Q: A tyrosine on a target strand offers its hydroxyl amid largely hydrophobic side chains. What suits such a site? The target is an oxidoreductase C-terminal domain-containing protein from Actinomycetes, possibly just one domain.

Target: MSSPPARGPANWSYWYDSRIQFVGVPQADEIRVVWGSVDEHRFVALYRQGDRVTGALAVNGQREIMKYRMQIGRRTSWEEALEFAAKRNAAAPASA

Starting nanobody: DVQLQASGGGSVQAGGSLRLSCVASQNVEDFHILGWYRQVPGSQRERVALISGAITLYAGSVEGRFTISRDNAKNSIYLQMNNLKPEDSAVYYCRAQRDGSYWGQGTQVTVSS

Folding the sequences together gives this model.
Amino acid sequence: MSSPPARGPANWSYWYDSRIQFVGVPQADEIRVVWGSVDEHRFVALYRQGDRVTGALAVNGQREIMKYRMQIGRRTSWEEALEFAAKRNAAAPASA
Amino acid sequence: DVQLQASGGGSVQAGGSLRLSCVASQNVEDFHILGWYRQVPGSQRERVALISGAITLYAGSVEGRFTISRDNAKNSIYLQMNNLKPEDSAVYYCRAQRDGSYWGQGTQVTVSS
């Protein structure tokens, strides 16, 4: 844990340090966490429209979301994106 | 050119409830992340709750007591605040994020012991 910055009537929220990033569009038929855990505030969730991955949200997952940014830009199918995630995790995709 | 109007603040006794509303001038569906922040004078603005699609995230200090929601038909987001504590007293701001960030003007919440 890094020291909070010095300031007058100081307050510091550990929540404030979370990196939250979004790529693509937020409209989705389905959203699936493919890396990490929401409870640990460290995850990547993919956003589906039709049969394509069209968005991604990362919380403290900056390196991980970059891997999906390219897929969103290339209009990767939803199934290919899930296969990619499963391969990286060395496990079958989590149930929907 | 995106305007957010926050309302619903007020004074309430500890243990009470309030519901904050934020109406956007554009479709809330088009923003990547929508949320509520709060600020006590002399302090930095802190994140309270965020919503992105169906994903919701909360500051630990409010989890289980506050609920963020979105109503796309009304271009609005809400913050239901239950079991309020004096330390929840602050100006609450809504925020909508797309290519940049847009902020509401804030609504004061004051919780008495």

A: The structures and binding effects described here all come from computation rather than experiment. Numbering runs sequentially along each chain, not by an antibody scheme. Substitutions are always in the binder, and each mutant is compared with the working design, the best so far.

Q: What about serine in place of Glu29 and glycine in place of Tyr58?

A: Glu29, in CDR1, hydrogen-bonds through its backbone to target Gln27; Tyr58, in CDR2, grazes target His41. The mutant is a poorer predicted binder. Ser29 keeps the bond, and target His41 gains contacts with Gly58's backbone and binder Leu57, so contacts don't explain the loss.

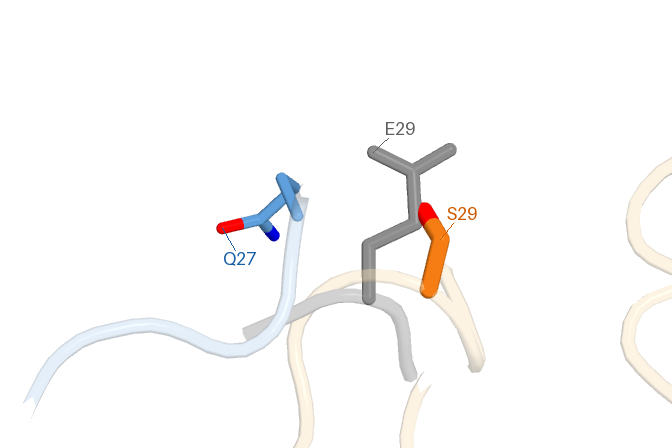
Serine (orange) in place of Glu29 (gray), beside target Gln27 (blue). Here and below, any dashes link polar atoms that lie close in one sampled model; the discussion ignores those that don't recur across predictions.

Q: And leucine in place of Glu29, with asparagine in place of both His32 and Gly53?

A: Glu29 bonds to target Gln27. His32 lies against target Phe22 and Pro26 and bonds to Gly24's backbone, while Gly53 hardly reaches the target. The modelled interface improves greatly, making this the working design. In a shifted pose, Leu29 keeps the backbone bond and Asn32 retains only Phe22. Asn53 hydrogen-bonds to target Pro26's backbone and meets Ile31, plausibly filling space that glycine leaves empty.

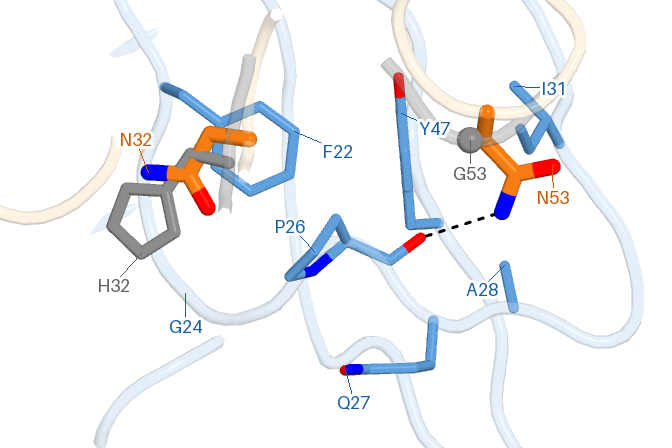
Asparagine in place of Gly53 and His32, near target Phe22, Pro26 and Ile31.

Q: Threonine in place of Asp30, valine in place of Phe31 and phenylalanine in place of Asn32?

A: These CDR1 residues respectively bond to target Gln27, brush Pro26 and contact Phe22. The mutant comes out far behind in the prediction. It cannot be placed reliably, leaving the cause unclear.

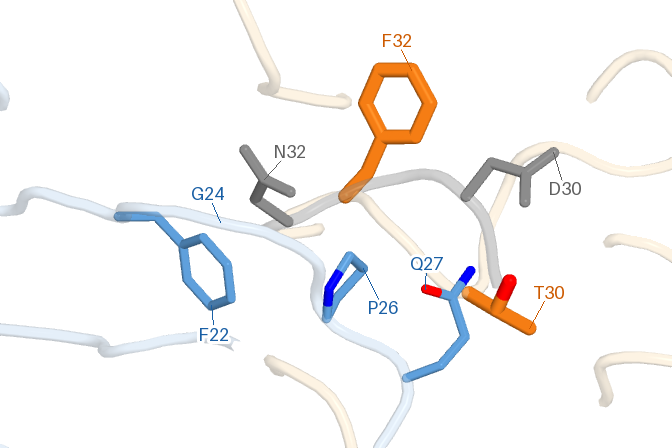
Threonine in place of Asp30 and phenylalanine in place of Asn32, overlaid on the earlier pose near target Phe22 and Gln27.

Q: What of glutamate in place of both Leu29 and Gln97, with serine in place of Asn53?

A: Leu29 bonds to target Gln27 and Asn53 engages target Pro26 and Ile31; Gln97, in CDR3, has no stable contact. This is expected to reduce affinity. The pose moves and Glu29 keeps the backbone bond, but Ser53 seems too short to replace asparagine's contacts.

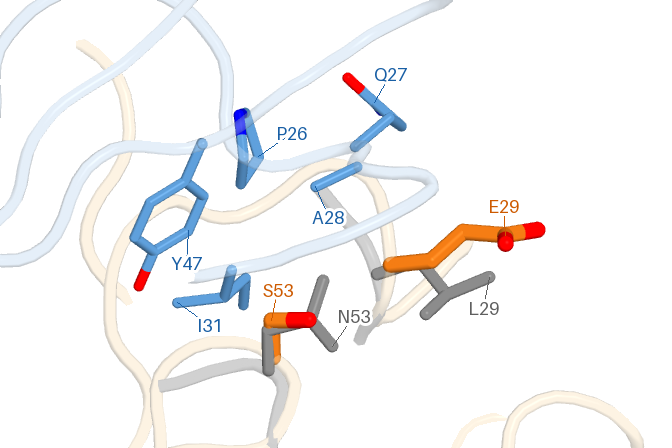
Serine in place of Asn53 and glutamate in place of Leu29, near target Pro26, Gln27 and Ile31.

Q: Leucine in place of Ala59 and tyrosine in place of Arg95?

A: Ala59 in CDR2 skims target Tyr14; Arg95 in CDR3 has no lasting target partner. The mutant is much less likely to bind, by the model. No dependable pose emerges, which those sparse contacts don't explain.

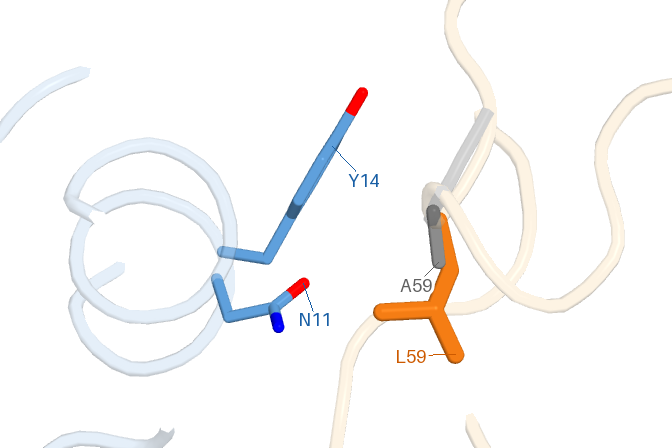
Leucine in place of Ala59, overlaid on the earlier pose near target Asn11 and Tyr14.

Q: How about histidine in place of Asn32 and glycine in place of Asn53?

A: Asn32 touches target Phe22, and Asn53 target Pro26 and Ile31. The modelled interface deteriorates sharply. His32 recovers its original contacts, but Gly53 loses the Pro26 bond. Since Leu29 stays, the earlier gain probably depends on one or both asparagines.

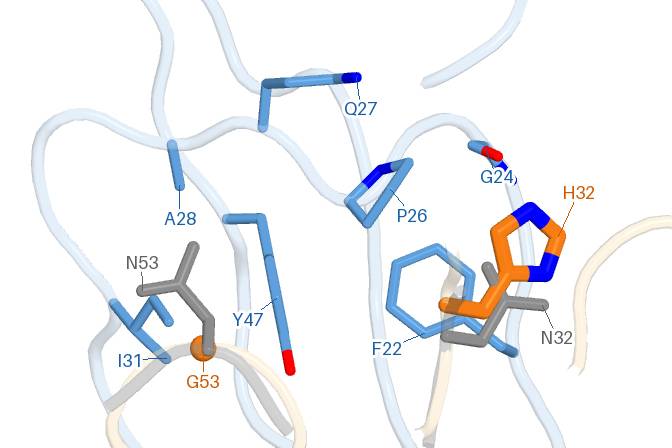
Glycine in place of Asn53 and histidine in place of Asn32, near target Phe22, Gly24 and Pro26.

Q: Tyrosine in place of Asn53 and isoleucine in place of Leu57?

A: Asn53 bonds to target Pro26; binder Leu57, in CDR2, rests on target Phe43. This is a much poorer predicted binder. Ile57 keeps Phe43, while Tyr53 lies against target Gln27, Ala28 and Ile31, bonding to Ala28's backbone instead. The pose shifts, perhaps to accommodate the ring.

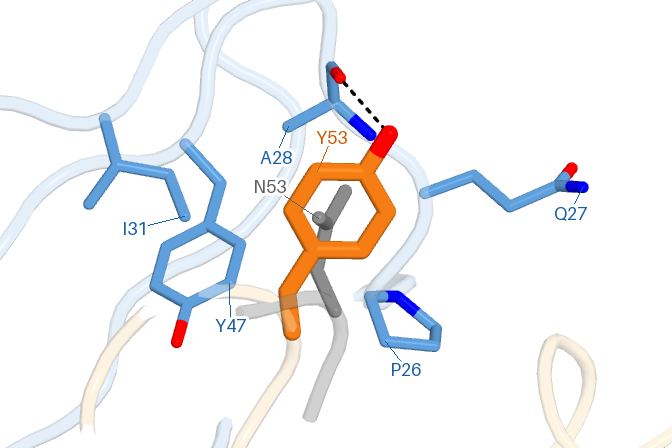
Tyrosine in place of Asn53, near target Pro26, Ala28 and Ile31.

Q: Serine in place of Ala54 and histidine in place of Tyr58?

A: Ala54 only brushes target Ile31, and Tyr58 target Tyr14 and His41. The mutant comes out ahead in the prediction and becomes the working design. Ser54 remains peripheral, His58's backbone bonds to target His41, and binder Ile33 gains target Phe22 as the pose adjusts. Gly58 makes the same bond in a losing mutant, so the overall seating may matter more.

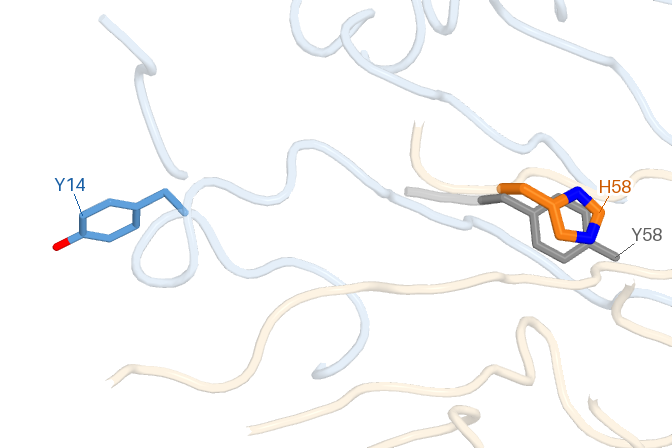
Histidine in place of Tyr58, near target Tyr14.

Q: What follows from glutamine in place of Ser54 and alanine in place of Ile55?

A: Ser54 grazes target Ile31, while Ile55 nestles among target Ile31, Phe43 and Leu57. Predicted affinity falls steeply. There is no trustworthy pose; alanine may be too small to cover that hydrophobic patch.

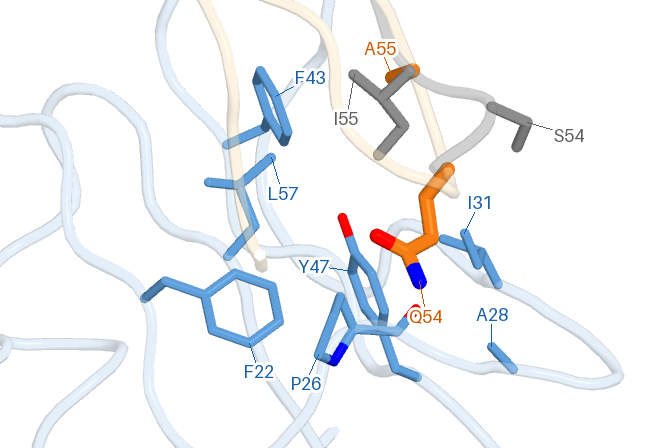
Alanine in place of Ile55 and glutamine in place of Ser54, overlaid on the earlier pose near target Ile31, Phe43 and Leu57.

Q: Glutamate in place of Asp30, phenylalanine in place of Ser52 and valine in place of Ile55?

A: Asp30 bonds to target Gln27, Ser52 hydrogen-bonds to target Tyr47 through side chain and backbone, and Ile55 covers that patch. The mutant falls far behind in the prediction. Glu30 loses its bond and Val55 loses target Leu57. Phe52 gives up the side-chain bond and takes over target Ile20 and Leu57, possibly displacing binder Ile33, which loses target Phe22 and Leu57.

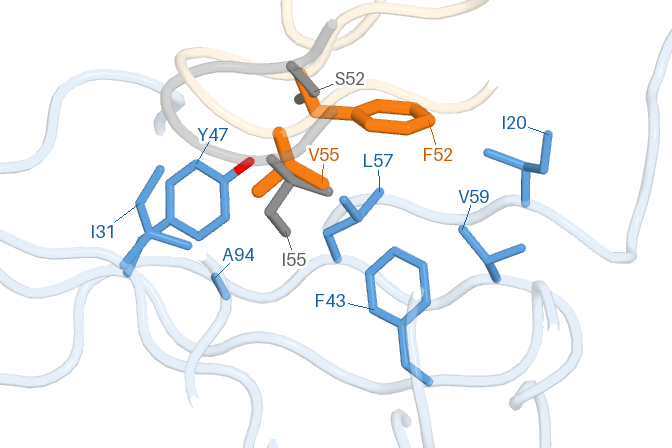
Phenylalanine in place of Ser52 and valine in place of Ile55, near target Ile20, Tyr47 and Leu57.

Q: And serine in place of Leu29 with leucine in place of Ser54?

A: Leu29 bonds to target Gln27; Ser54 skims target Ile31. This is expected to reduce affinity greatly. Leu54 reaches target Ile31, Phe43 and Leu57, but the binder shifts, losing the bond at 29, Ser52's backbone bond and much of Ile33's packing. New contacts elsewhere apparently fail to compensate.

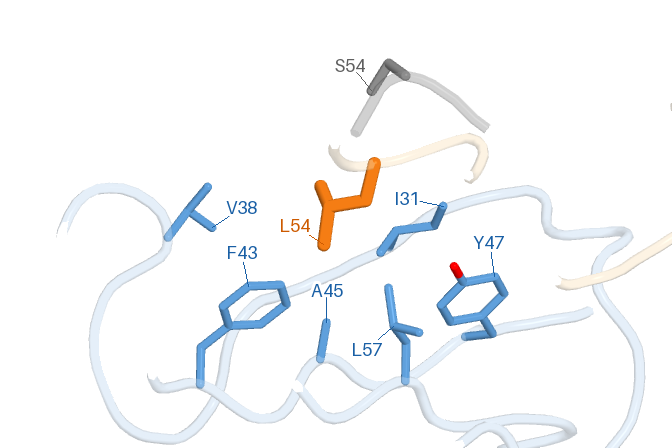
Leucine in place of Ser54, near target Ile31, Phe43 and Leu57, with the old binder overlaid on the new pose.

Q: Phenylalanine in place of both Asn32 and Ser54, plus tyrosine in place of Arg98?

A: Asn32 meets target Phe22, Ser54 brushes target Ile31, and Arg98 in CDR3 makes no persistent contact. By the model, binding is far less likely. The pose is unresolved; the added rings may crowd the interface.

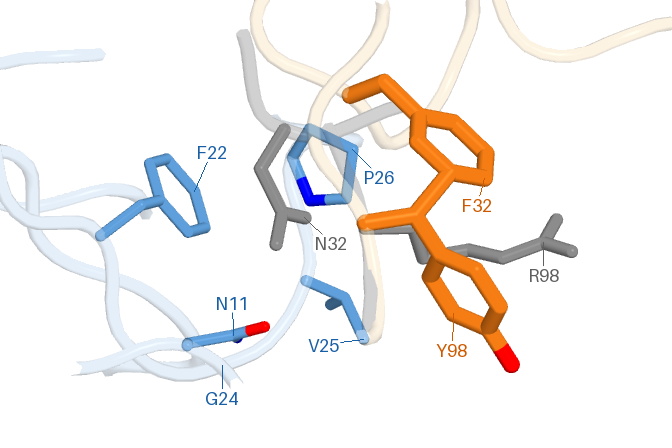
Tyrosine in place of Arg98 and phenylalanine in place of Asn32, overlaid on the earlier pose near target Asn11 and Phe22.

Q: Leucine in place of Phe31 and tyrosine in place of Ser52?

A: Phe31 lightly touches target Pro26; Ser52 bonds to target Tyr47. The modelled interface deteriorates severely, with no reliable placement. Tyrosine keeps a hydroxyl but probably carries it too far out to mimic serine.

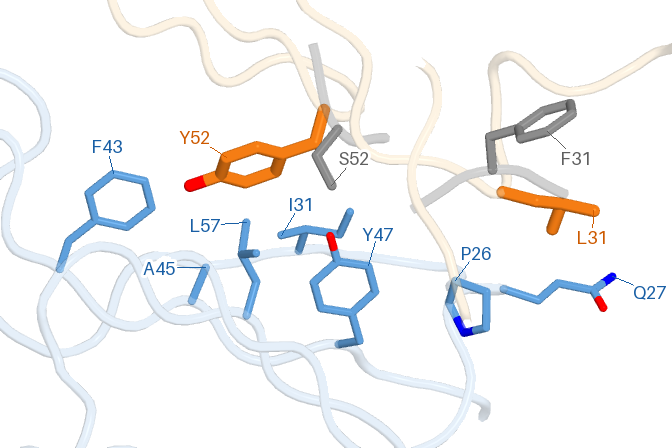
Tyrosine in place of Ser52 and leucine in place of Phe31, near target Pro26 and Tyr47.

Q: What about serine in place of Asp30 and aspartate in place of Ile33?

A: Asp30 bonds to target Gln27, and Ile33 in CDR1 sits against target Ile20, Phe22 and Leu57. The result is a far poorer predicted binder with no settled pose. Burying a charge against that nonpolar surface is likely costly.

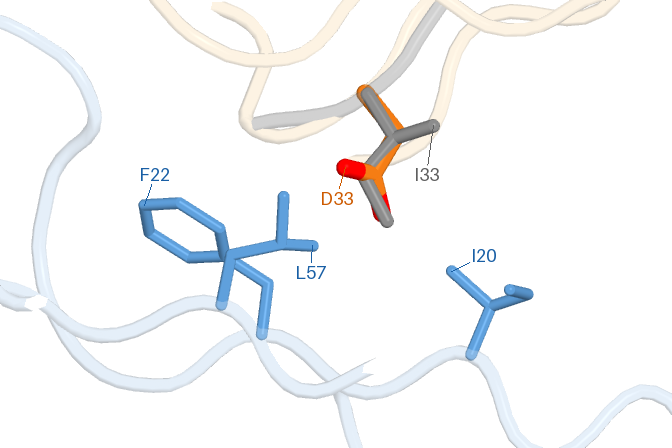
Aspartate in place of Ile33, overlaid on the earlier pose near target Ile20, Phe22 and Leu57.

Q: Proline in place of Phe31, glutamine in place of Asn53 and tyrosine in place of Leu57?

A: Phe31 grazes target Pro26, Asn53 bonds to it, and binder Leu57 now fits among target Val38, His41, Phe43 and Val59. The prediction puts this mutant far behind, without a credible pose. Proline's rigid backbone or either longer side chain could be responsible.

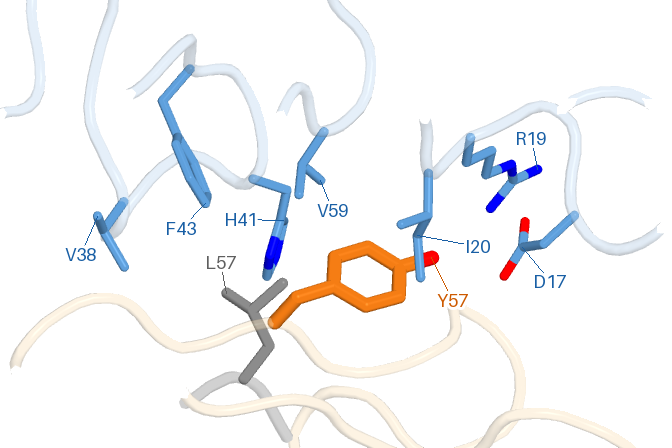
Tyrosine in place of binder Leu57, near target Val38, His41, Phe43 and Val59.

Q: Valine in place of Ser52, asparagine in place of Ser54 and methionine in place of Leu57?

A: These respectively bond to target Tyr47, skim Ile31 and fill the patch around Phe43. Expected affinity drops sharply. Val52 trades its hydrogen bonds for packing, and Met57 keeps only target Phe43 and Val59. Asn54 bonds to target Pro26's backbone and binder Asn53 gains contacts, but the altered pose loosens CDR1, probably outweighing those gains.

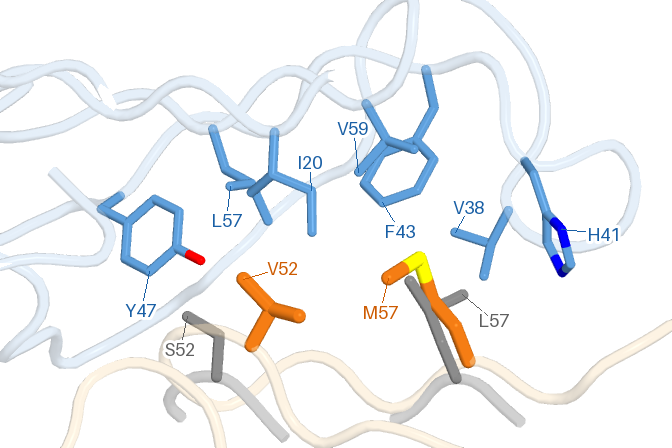
Methionine in place of binder Leu57 and valine in place of Ser52, near target Phe43, Tyr47 and Val59.

Q: Phenylalanine in place of Leu57 and glycine in place of Asp99?

A: Binder Leu57 occupies that same patch; Asp99 in CDR3 has no stable contact. The mutant is less likely to bind, by the model. Phe57 loses target Val38 and Phe43, suggesting a flat ring fits less well. The shifted pose also brings binder Glu63 near target Asp39, where like charges may repel.

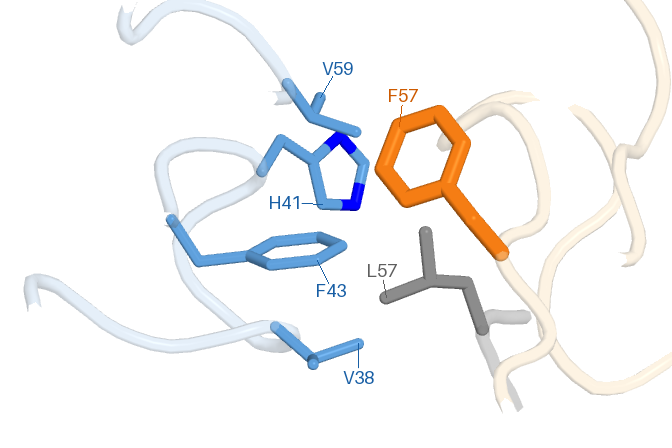
Phenylalanine in place of binder Leu57, near target Val38, His41, Phe43 and Val59.

Q: Leucine in place of Phe31, alanine in place of Leu50 and asparagine in place of Ser54?

A: Leu50 in CDR2 leans on target Ile20; the others brush target Pro26 and Ile31. The modelled interface deteriorates. Leu31 and Asn54 stay marginal, Ala50 scarcely reaches Ile20, and binder Leu57 loses target Val59. That thinner packing may outweigh new contacts by binder Ile33 and Ser52.

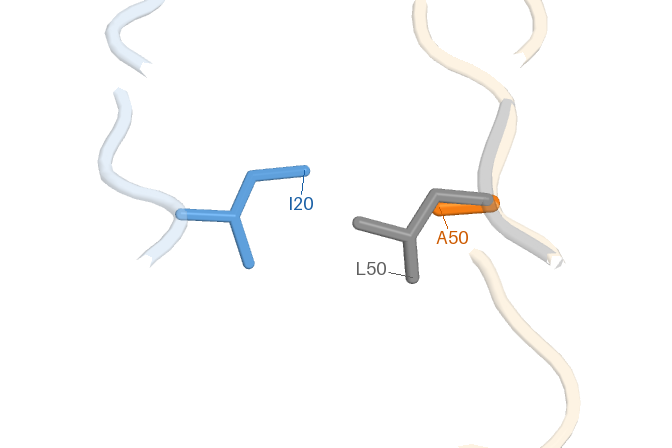
Alanine in place of Leu50, near target Ile20, with the old binder overlaid on the new pose.

Q: Which design is best overall?

A: The working design carrying Leu29, Asn32, Asn53, Ser54 and His58. It is a far better predicted binder than the start, with a confidently modelled interface.

Final sequence: DVQLQASGGGSVQAGGSLRLSCVASQNVLDFNILGWYRQVPGSQRERVALISNSITLHAGSVEGRFTISRDNAKNSIYLQMNNLKPEDSAVYYCRAQRDGSYWGQGTQVTVSS

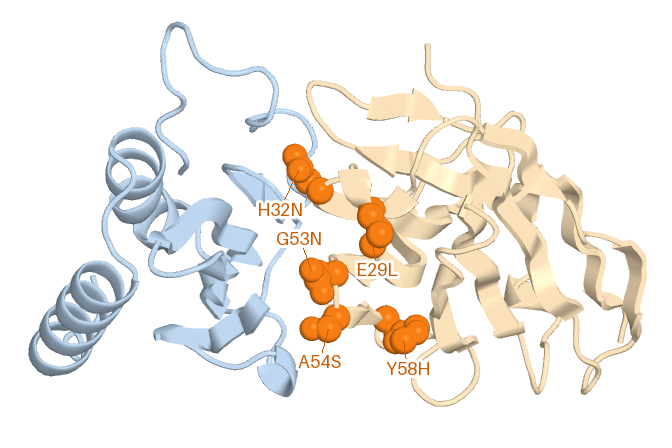
The final complex, with the target pale blue, the binder pale orange and side chains that differ from the start as orange spheres.

Q: So what does this target want from a binder?

A: The predictions favor an interface carried by CDR1 and CDR2, though every mutant combines substitutions, so individual preferences are inferences. Branched hydrophobic side chains suit the target's strands: binder Ile33 and Leu50 around target Ile20, binder Ile55 on target Ile31, Phe43 and Leu57, and binder Leu57 among target Val38, His41, Phe43 and Val59.

Compact polar residues suit the rest: Ser52 bonding to target Tyr47, Asn53 to target Pro26's backbone and Asp30 to target Gln27, with Asn32 beside target Phe22 and a small residue at 54. Binder positions 29 and 58 bond through their backbones.

The predictions disfavor rings at binder positions 32, 52, 53 and 57, bulk at 54, charge at 33 and shortening at 50 or 55. Extra contacts tend not to help when they unseat existing ones.